Researcher: The target is a KfrA N-terminal DNA-binding domain-containing protein from Inquilinus.

Target sequence: MTAAESFVDEMRELVRLAAYPGEPGETVKGSIRRAARRLRISFTQCRRLWYGERAAILAHEVEEIRRRAAAVLEEVEAAADHKLELVRAKRASLQQREHQCAA

Starting minibinder, 70 residues: SEVDELIKLLRKVNKNPEEVEEVKKALEKAAKTGSPDSIEEAKKLVKKYGGNSIALRMKFAIFILKILDQ

The predicted pose of the binder on its target:
């Protein structure tokens, strides 16, 4: 696999993940638009990356998209950590009430 | 499966089969139980063995969100 082919696959993966979460009934165009917004790239560039097209990928563009994807990653990780904290707190509260009742 | 997708991404950055299998077992337990403790264990192992793969970390964060939305 050449470096250019590896970049194309990586960029496709990153732009598709950047569309998460999808909205119910959302079209592929809508998903591409949201990914483009989150990565701060044009709709046309995002669409090309989404479909694995090579026309727009220079090494410096790959590095910039990686950096912007890292910012999206931080947002998604923060959401996951927050949800996990909420679930843990709810379970701790229910367990405390259960122990008080059993006593 | 989502675990299989995660392991495909992990294998791109970690070539040690024992480490990959350790992560796989933790991911399967997290998916089966949905417990915060099992999710934290999987999270530690993905960070330990997954390197700085943006795609792997993002897909893992999405995996957590899907489990917790149940």

How does the binder sit?

Modeller: All structures and outcomes here are computed, not measured. The binder's fourth helix lays Ile54, Met58, Ile62, Leu65 and Leu68 along a largely nonpolar target surface that includes Leu14, Leu17, Tyr20, Leu73, Ala80 and Leu84. Its third helix meets target Leu84, Arg88 and Arg91, and both helices contribute salt bridges.

Researcher: What if the binder has leucine in place of Lys43, tryptophan in place of both Ile54 and Leu68, and glycine in place of Met58?

Modeller: Lys43 pairs with target Asp81, Ile54 and Met58 flank target Leu73, and Leu68 touches target Leu84. This design scores far below the start. The salt bridge disappears, Trp54 loses target Leu14, Arg66 and Ala69, and Gly58 makes little contact. Poorer packing is a likely cause, though no swap is isolated.

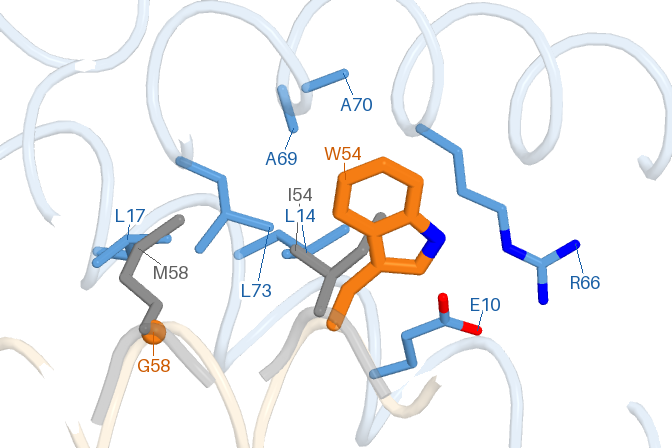
Tryptophan in place of Ile54 and glycine in place of Met58 near target Leu14, Leu17 and Leu73, with old side chains gray, new ones orange and target residues blue. Here and below, any dashes link polar atoms that lie close in one sampled model; the description keeps to bonds found in a majority of the models.

Researcher: And tyrosine in place of Leu9, phenylalanine in place of Leu65, and glutamate in place of both Pro36 and Asp69?

Modeller: Leu9 grazes target Glu13, Leu65 touches target Ala80, Pro36 rests against target Leu84, Arg88 and Arg91, and Asp69 pairs with target Lys83. The modelled interface deteriorates sharply. Tyr9 hydrogen-bonds to target Glu13 and Glu36 pairs with target Arg91, but losing the salt bridges to target Lys83 and Arg88 may outweigh that.

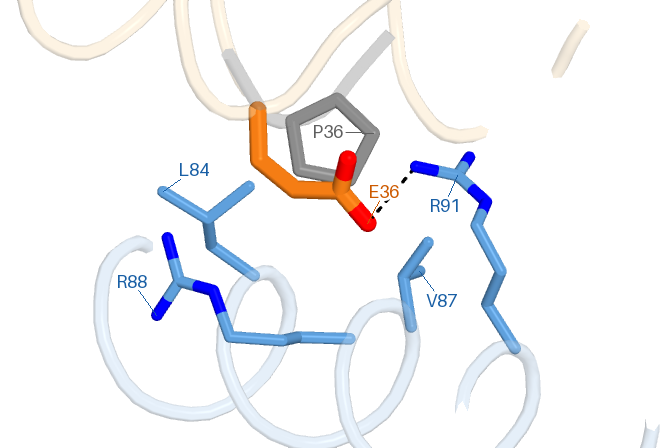
Glutamate in place of Pro36, near target Leu84, Arg88 and Arg91.

Researcher: What about threonine in place of Ser35?

Modeller: This loop serine only brushes target Arg91. The swap is predicted to be tolerated, without gain. Threonine is equally peripheral, which probably explains it.

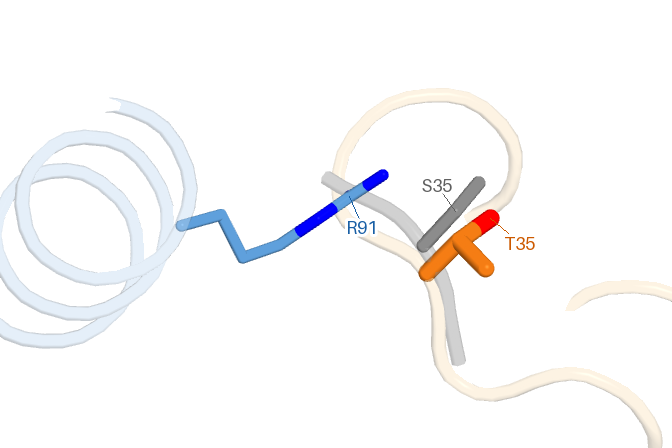
Threonine in place of Ser35, beside target Arg91.

Researcher: Alanine in place of Lys25?

Modeller: Lys25, on the second helix, has no lasting target contact. The design scores level with the start, presumably because alanine also stays out of the interface.

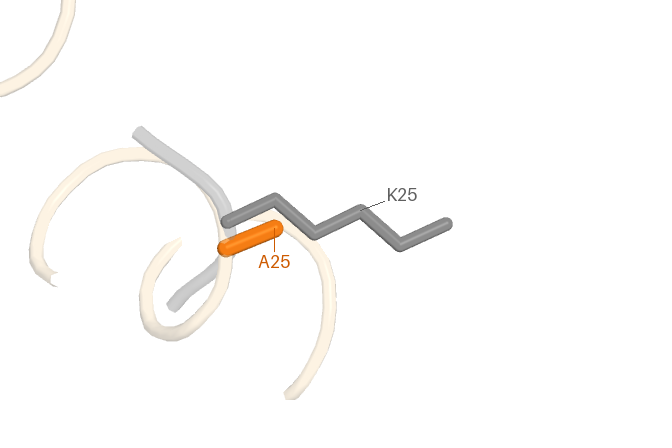
Alanine in place of Lys25, with no target residue nearby.

Researcher: Aspartate in place of Pro36?

Modeller: Besides its packing, Pro36 has a backbone hydrogen bond with target Arg88. Predicted binding is about unchanged. Aspartate pairs with target Arg88 and Arg91 but leaves Leu84, so charge attraction may offset lost packing.

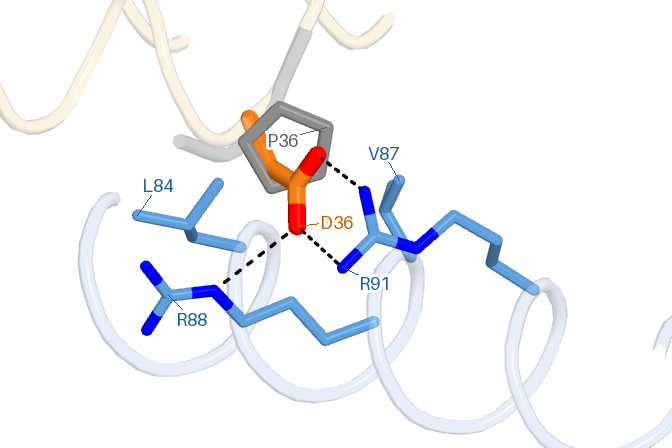
Aspartate in place of Pro36, near target Arg88 and Arg91.

Researcher: Leucine in place of Asp37, tyrosine in place of Ala55, threonine in place of Ile62 and glutamate in place of Leu65?

Modeller: In that order, the originals pair with target Arg88, graze its Leu17, and touch its Tyr20 and Ala80. The combination is predicted to weaken binding. Tyr55 gains packing and Glu65 pairs with target Lys83, but Leu37 loses contact and Thr62 hardly reaches target Tyr20. Those losses may dominate.

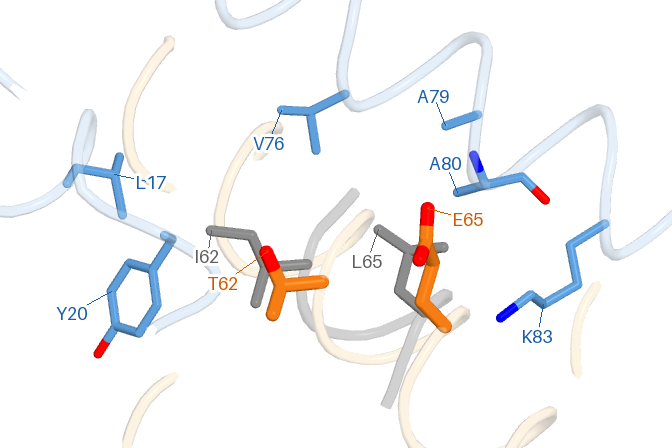
Glutamate in place of Leu65 and threonine in place of Ile62, near target Tyr20 and Lys83.

Researcher: Leucine in place of Met58?

Modeller: Met58 lies against target Leu17, Val72 and Leu73. The swap is predicted to strengthen binding and is carried forward in the best design so far. Leucine keeps target Leu17 and Leu73 and exchanges Val72 for Val76. Its branched, less flexible side chain may fit this hydrophobic patch more snugly.

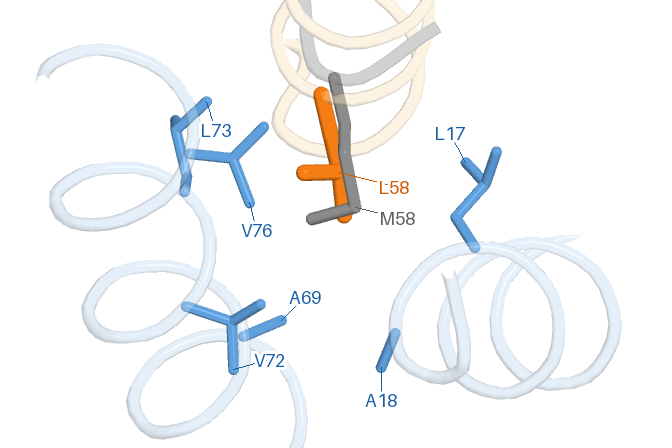
Leucine in place of Met58, among target Leu17, Leu73 and Val76.

Researcher: On that design, serine in place of Ala55, lysine in place of Ile62, phenylalanine in place of Ile64 and asparagine in place of Leu68?

Modeller: Ala55 skims target Leu14, Ile62 covers target Leu17 and Tyr20, Ile64 meets target Ala80, and Leu68 meets target Lys83, Leu84 and Val87. The set is predicted to be severely damaging. The binder cannot be placed reliably, so its new contacts are unknown. Putting polar groups at hydrophobic positions is a plausible cause.

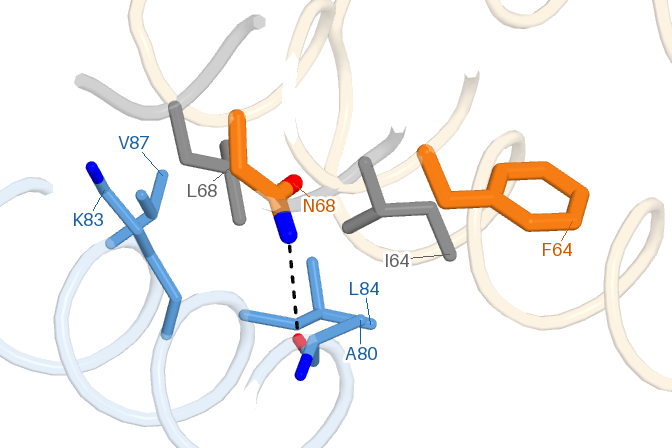
Asparagine in place of Leu68 and phenylalanine in place of Ile64, with target Ala80 and Leu84.

Researcher: Isoleucine in place of Lys12, leucine in place of Ile39, alanine in place of Lys43 and glutamate in place of Ala55?

Modeller: Lys12 and Ala55 make only glancing contact, Ile39 touches target Leu84, and Lys43 pairs with target Asp81. This scores below the best design so far. Leu39 keeps its contact, but the salt bridge goes and Glu55 approaches target Glu10, suggesting lost attraction and added repulsion.

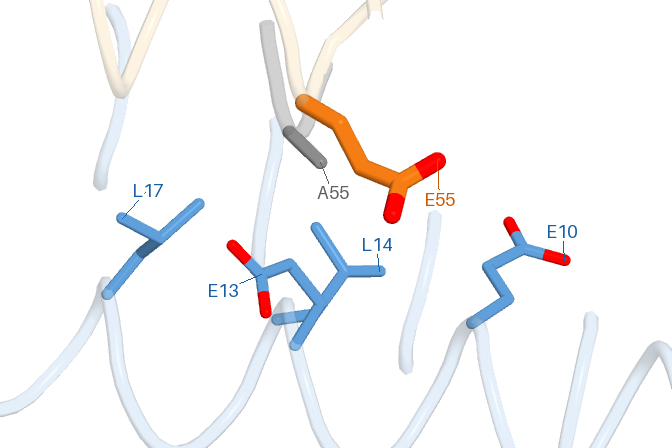
Glutamate in place of Ala55, near target Glu10, Glu13 and Leu14.

Researcher: Arginine in place of Lys8?

Modeller: Lys8, on the first helix, has no stable target partner. Predicted binding holds steady. Arginine pairs with target Glu13, but that salt bridge may be too exposed to water to add much.

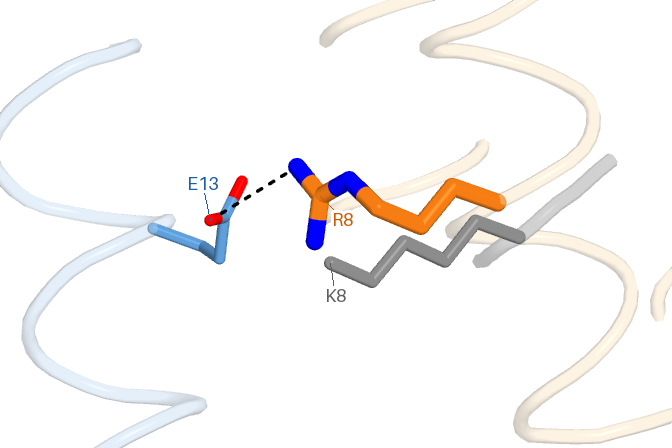
Arginine in place of Lys8, beside target Glu13.

Researcher: Methionine in place of Ile54?

Modeller: Ile54 nestles among target Leu14, Arg66, Ala69, Ala70 and Leu73. This swap alone is predicted to diminish binding greatly. Methionine keeps all but Arg66, while contacts with target Leu17 and Tyr20 thin out farther along the helix. Isoleucine's compact shape may seat the whole helix.

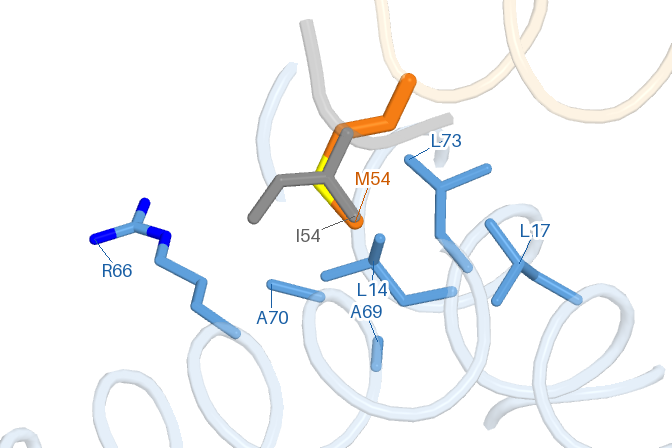
Methionine in place of Ile54, among target Leu14, Arg66 and Leu73.

Researcher: Methionine in place of Ala55, leucine in place of Ile62, tryptophan in place of Leu65 and glutamate in place of Asp69?

Modeller: Ala55 brushes target Glu13, Ile62 covers target Leu17 and Tyr20, Leu65 covers target Ala79 and Ala80, and Asp69 pairs with target Lys83. The modelled interface deteriorates badly. Met55 and Trp65 add contacts, but Glu69 loses the salt bridge and Ile54 loses target Leu14, Arg66 and Ala69. Extra bulk may lever the helix away.

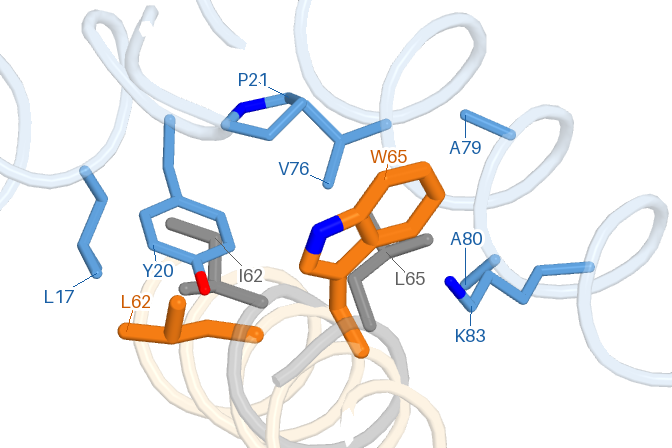
Tryptophan in place of Leu65 and leucine in place of Ile62, near target Tyr20 and Ala80.

Researcher: Asparagine in place of Gly34, aspartate in place of Glu40, glutamine in place of Leu58 and tyrosine in place of Leu65?

Modeller: Gly34 has a backbone hydrogen bond with target Arg91, Glu40 touches target Leu84, and the leucines cover the patches around target Leu73 and Ala80. The design scores far below the best so far. Gln58 hydrogen-bonds to target Leu17's backbone but packs less, and Tyr65 shifts to target Lys83. Lost hydrophobic contact probably contributes.

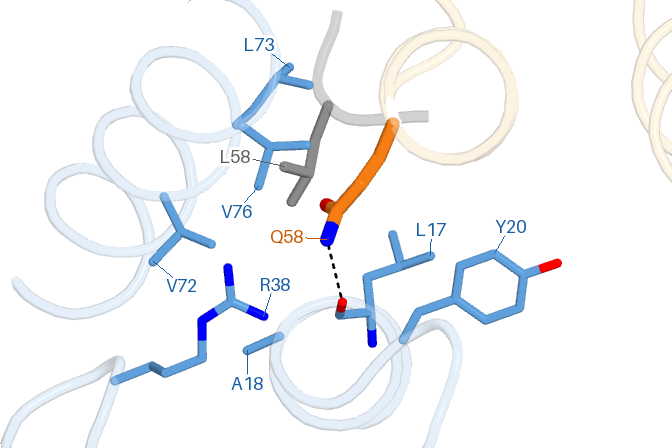
Glutamine in place of Leu58, near target Leu17, Leu73 and Val76.

Researcher: Valine in place of Ile64?

Modeller: Ile64 touches target Ala80. The swap is predicted to be neutral. Valine keeps that contact, so the extra carbon seems dispensable.

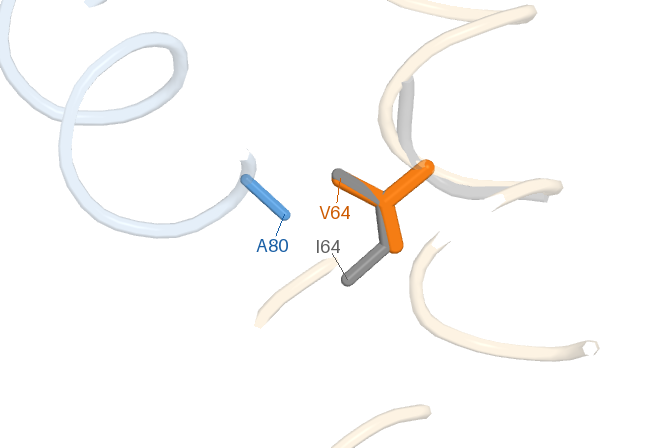
Valine in place of Ile64, beside target Ala80.

Researcher: Lysine in place of both Gly34 and Ala55, valine in place of Ile54, and isoleucine in place of Asp69?

Modeller: Gly34 bonds to target Arg91, Ala55 grazes target Glu13, Ile54 fills its pocket, and Asp69 pairs with target Lys83. These swaps are predicted to weaken binding greatly. Lys55 pairs with target Glu13, but the links to target Arg91 and Lys83 fade, and Val54 holds only target Leu73. An underfilled pocket may be partly responsible.

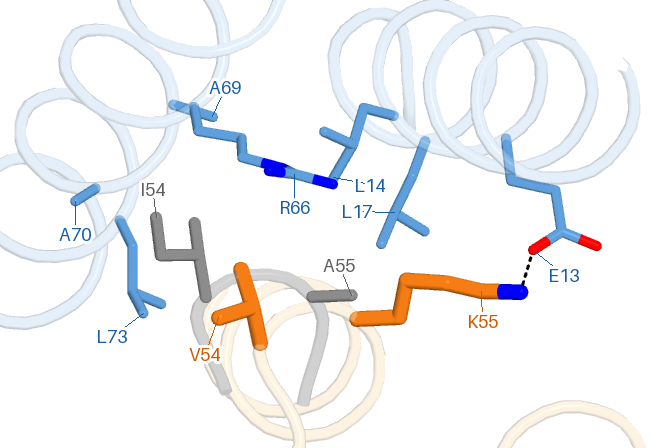
Valine in place of Ile54 and lysine in place of Ala55, near target Glu13 and Leu73.

Researcher: Leucine in place of Arg57?

Modeller: Arg57 lies against target Leu73 and pairs with target Glu77. The design scores about the same as the best so far. Leucine keeps the packing, and the binder's Lys47 takes over the salt bridge, apparently compensating.

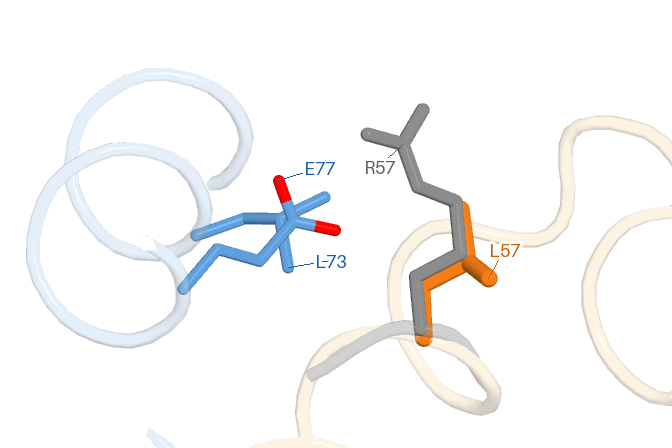
Leucine in place of Arg57, beside target Leu73 and Glu77.

Researcher: And valine in place of Arg57?

Modeller: The best design so far still has arginine against target Leu73 and Glu77. Valine is predicted to be damaging. It too touches target Leu73 while Lys47 supplies the salt bridge, so contacts don't explain the difference. Valine's weaker preference for helices might.

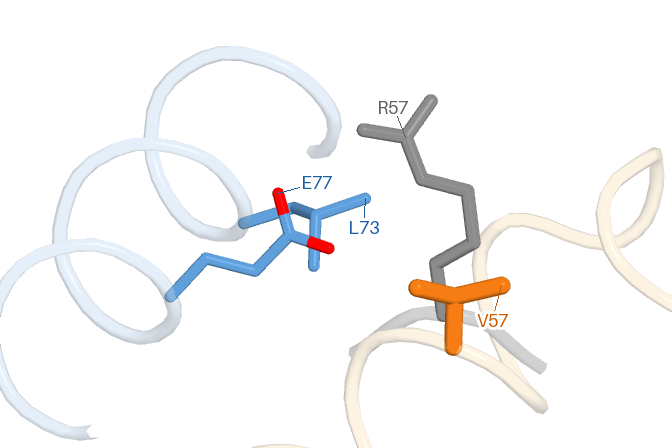
Valine in place of Arg57, beside target Leu73 and Glu77.

Researcher: Methionine in place of Leu65?

Modeller: Leu65 covers target Ala79 and Ala80. The swap is predicted to be tolerated, with no advantage. Methionine also reaches target Tyr20 and Lys83, but the binder's Lys66 leaves that tyrosine, perhaps cancelling the gain.

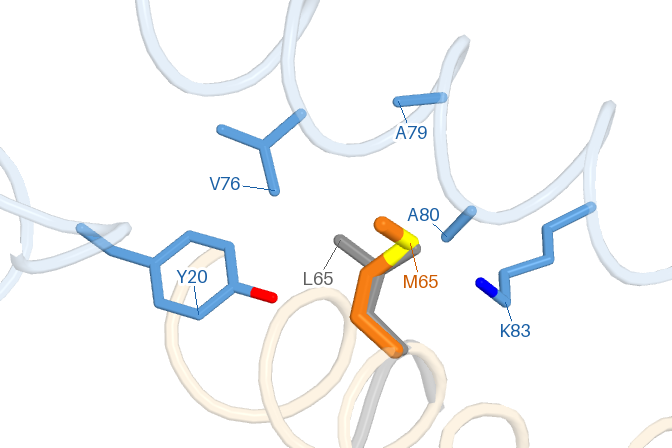
Methionine in place of Leu65, near target Tyr20, Ala80 and Lys83.

Researcher: Alanine in place of Lys25, arginine in place of Lys47, leucine in place of Arg57 and asparagine in place of Leu65?

Modeller: Neither lysine has a lasting target contact, Arg57 meets target Leu73 and Glu77, and Leu65 covers target Ala79 and Ala80. The modelled interface improves, and all four swaps are kept. Arg47 pairs with target Glu77 while Leu57 holds target Leu73. Asn65 touches target Tyr20 and Ala80 and hydrogen-bonds to the target's Lys83 and Val76 backbone. The swaps at 25 and 57 are neutral alone, so these new polar links may be responsible, but neither is isolated.

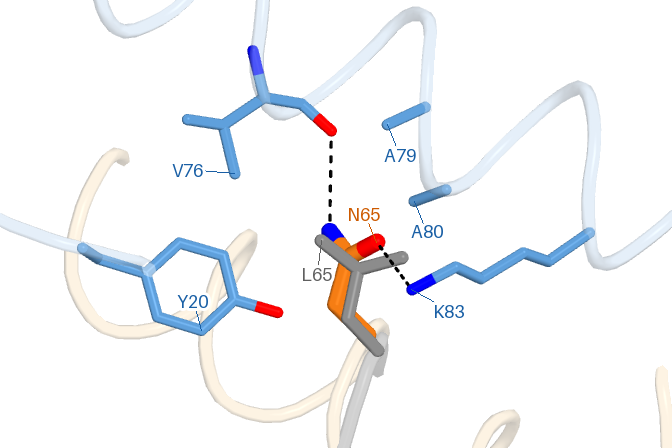
Asparagine in place of Leu65, near target Tyr20, Val76 and Lys83.

Researcher: Which design is best overall?

Modeller: That one, which scores above the start and carries Ala25, Arg47, Leu57, Leu58 and Asn65 in a confidently predicted complex: SEVDELIKLLRKVNKNPEEVEEVKAALEKAAKTGSPDSIEEAKKLVRKYGGNSIALLLKFAIFINKILDQ

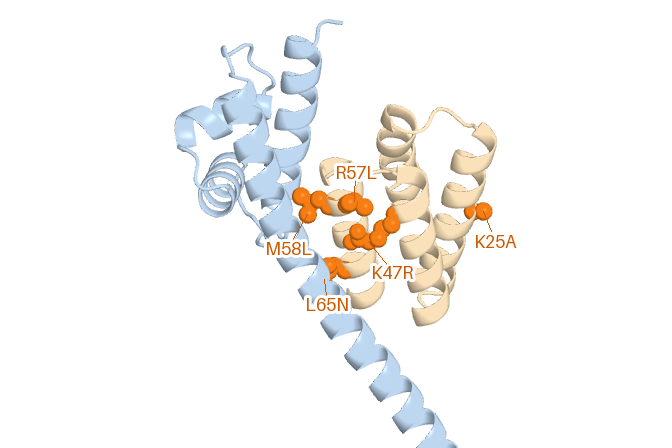
The final complex, with the target pale blue, the binder pale orange and side chains that differ from the start as orange spheres.

Researcher: What does this target want from a binder?

Modeller: The predictions favor a closely fitted hydrophobic face on the fourth helix. Single swaps support isoleucine at binder position 54, in the pocket by target Leu14 and Ala69, and leucine at 58, against target Leu17, Leu73 and Val76. Ile62, Leu68 and isoleucine or valine at 64 continue that face, while Pro36 and Ile39 cover target Leu84. Position 57 accepts arginine or leucine. Position 65 accepts leucine or methionine, with hydrogen-bonding asparagine in the best combination. Around the edge, that design pairs Glu40, Arg47 and Asp69 with target Arg88, Glu77 and Lys83 respectively, although an extra salt bridge alone need not help.

The predictions argue against methionine at 54 and valine at 57. Less certainly, because these come only in combinations, they disfavor tryptophan or valine at 54, glycine or glutamine at 58, polar residues at 62 or 68, aromatics at 65, an acid near target Glu10, and giving up Asp69.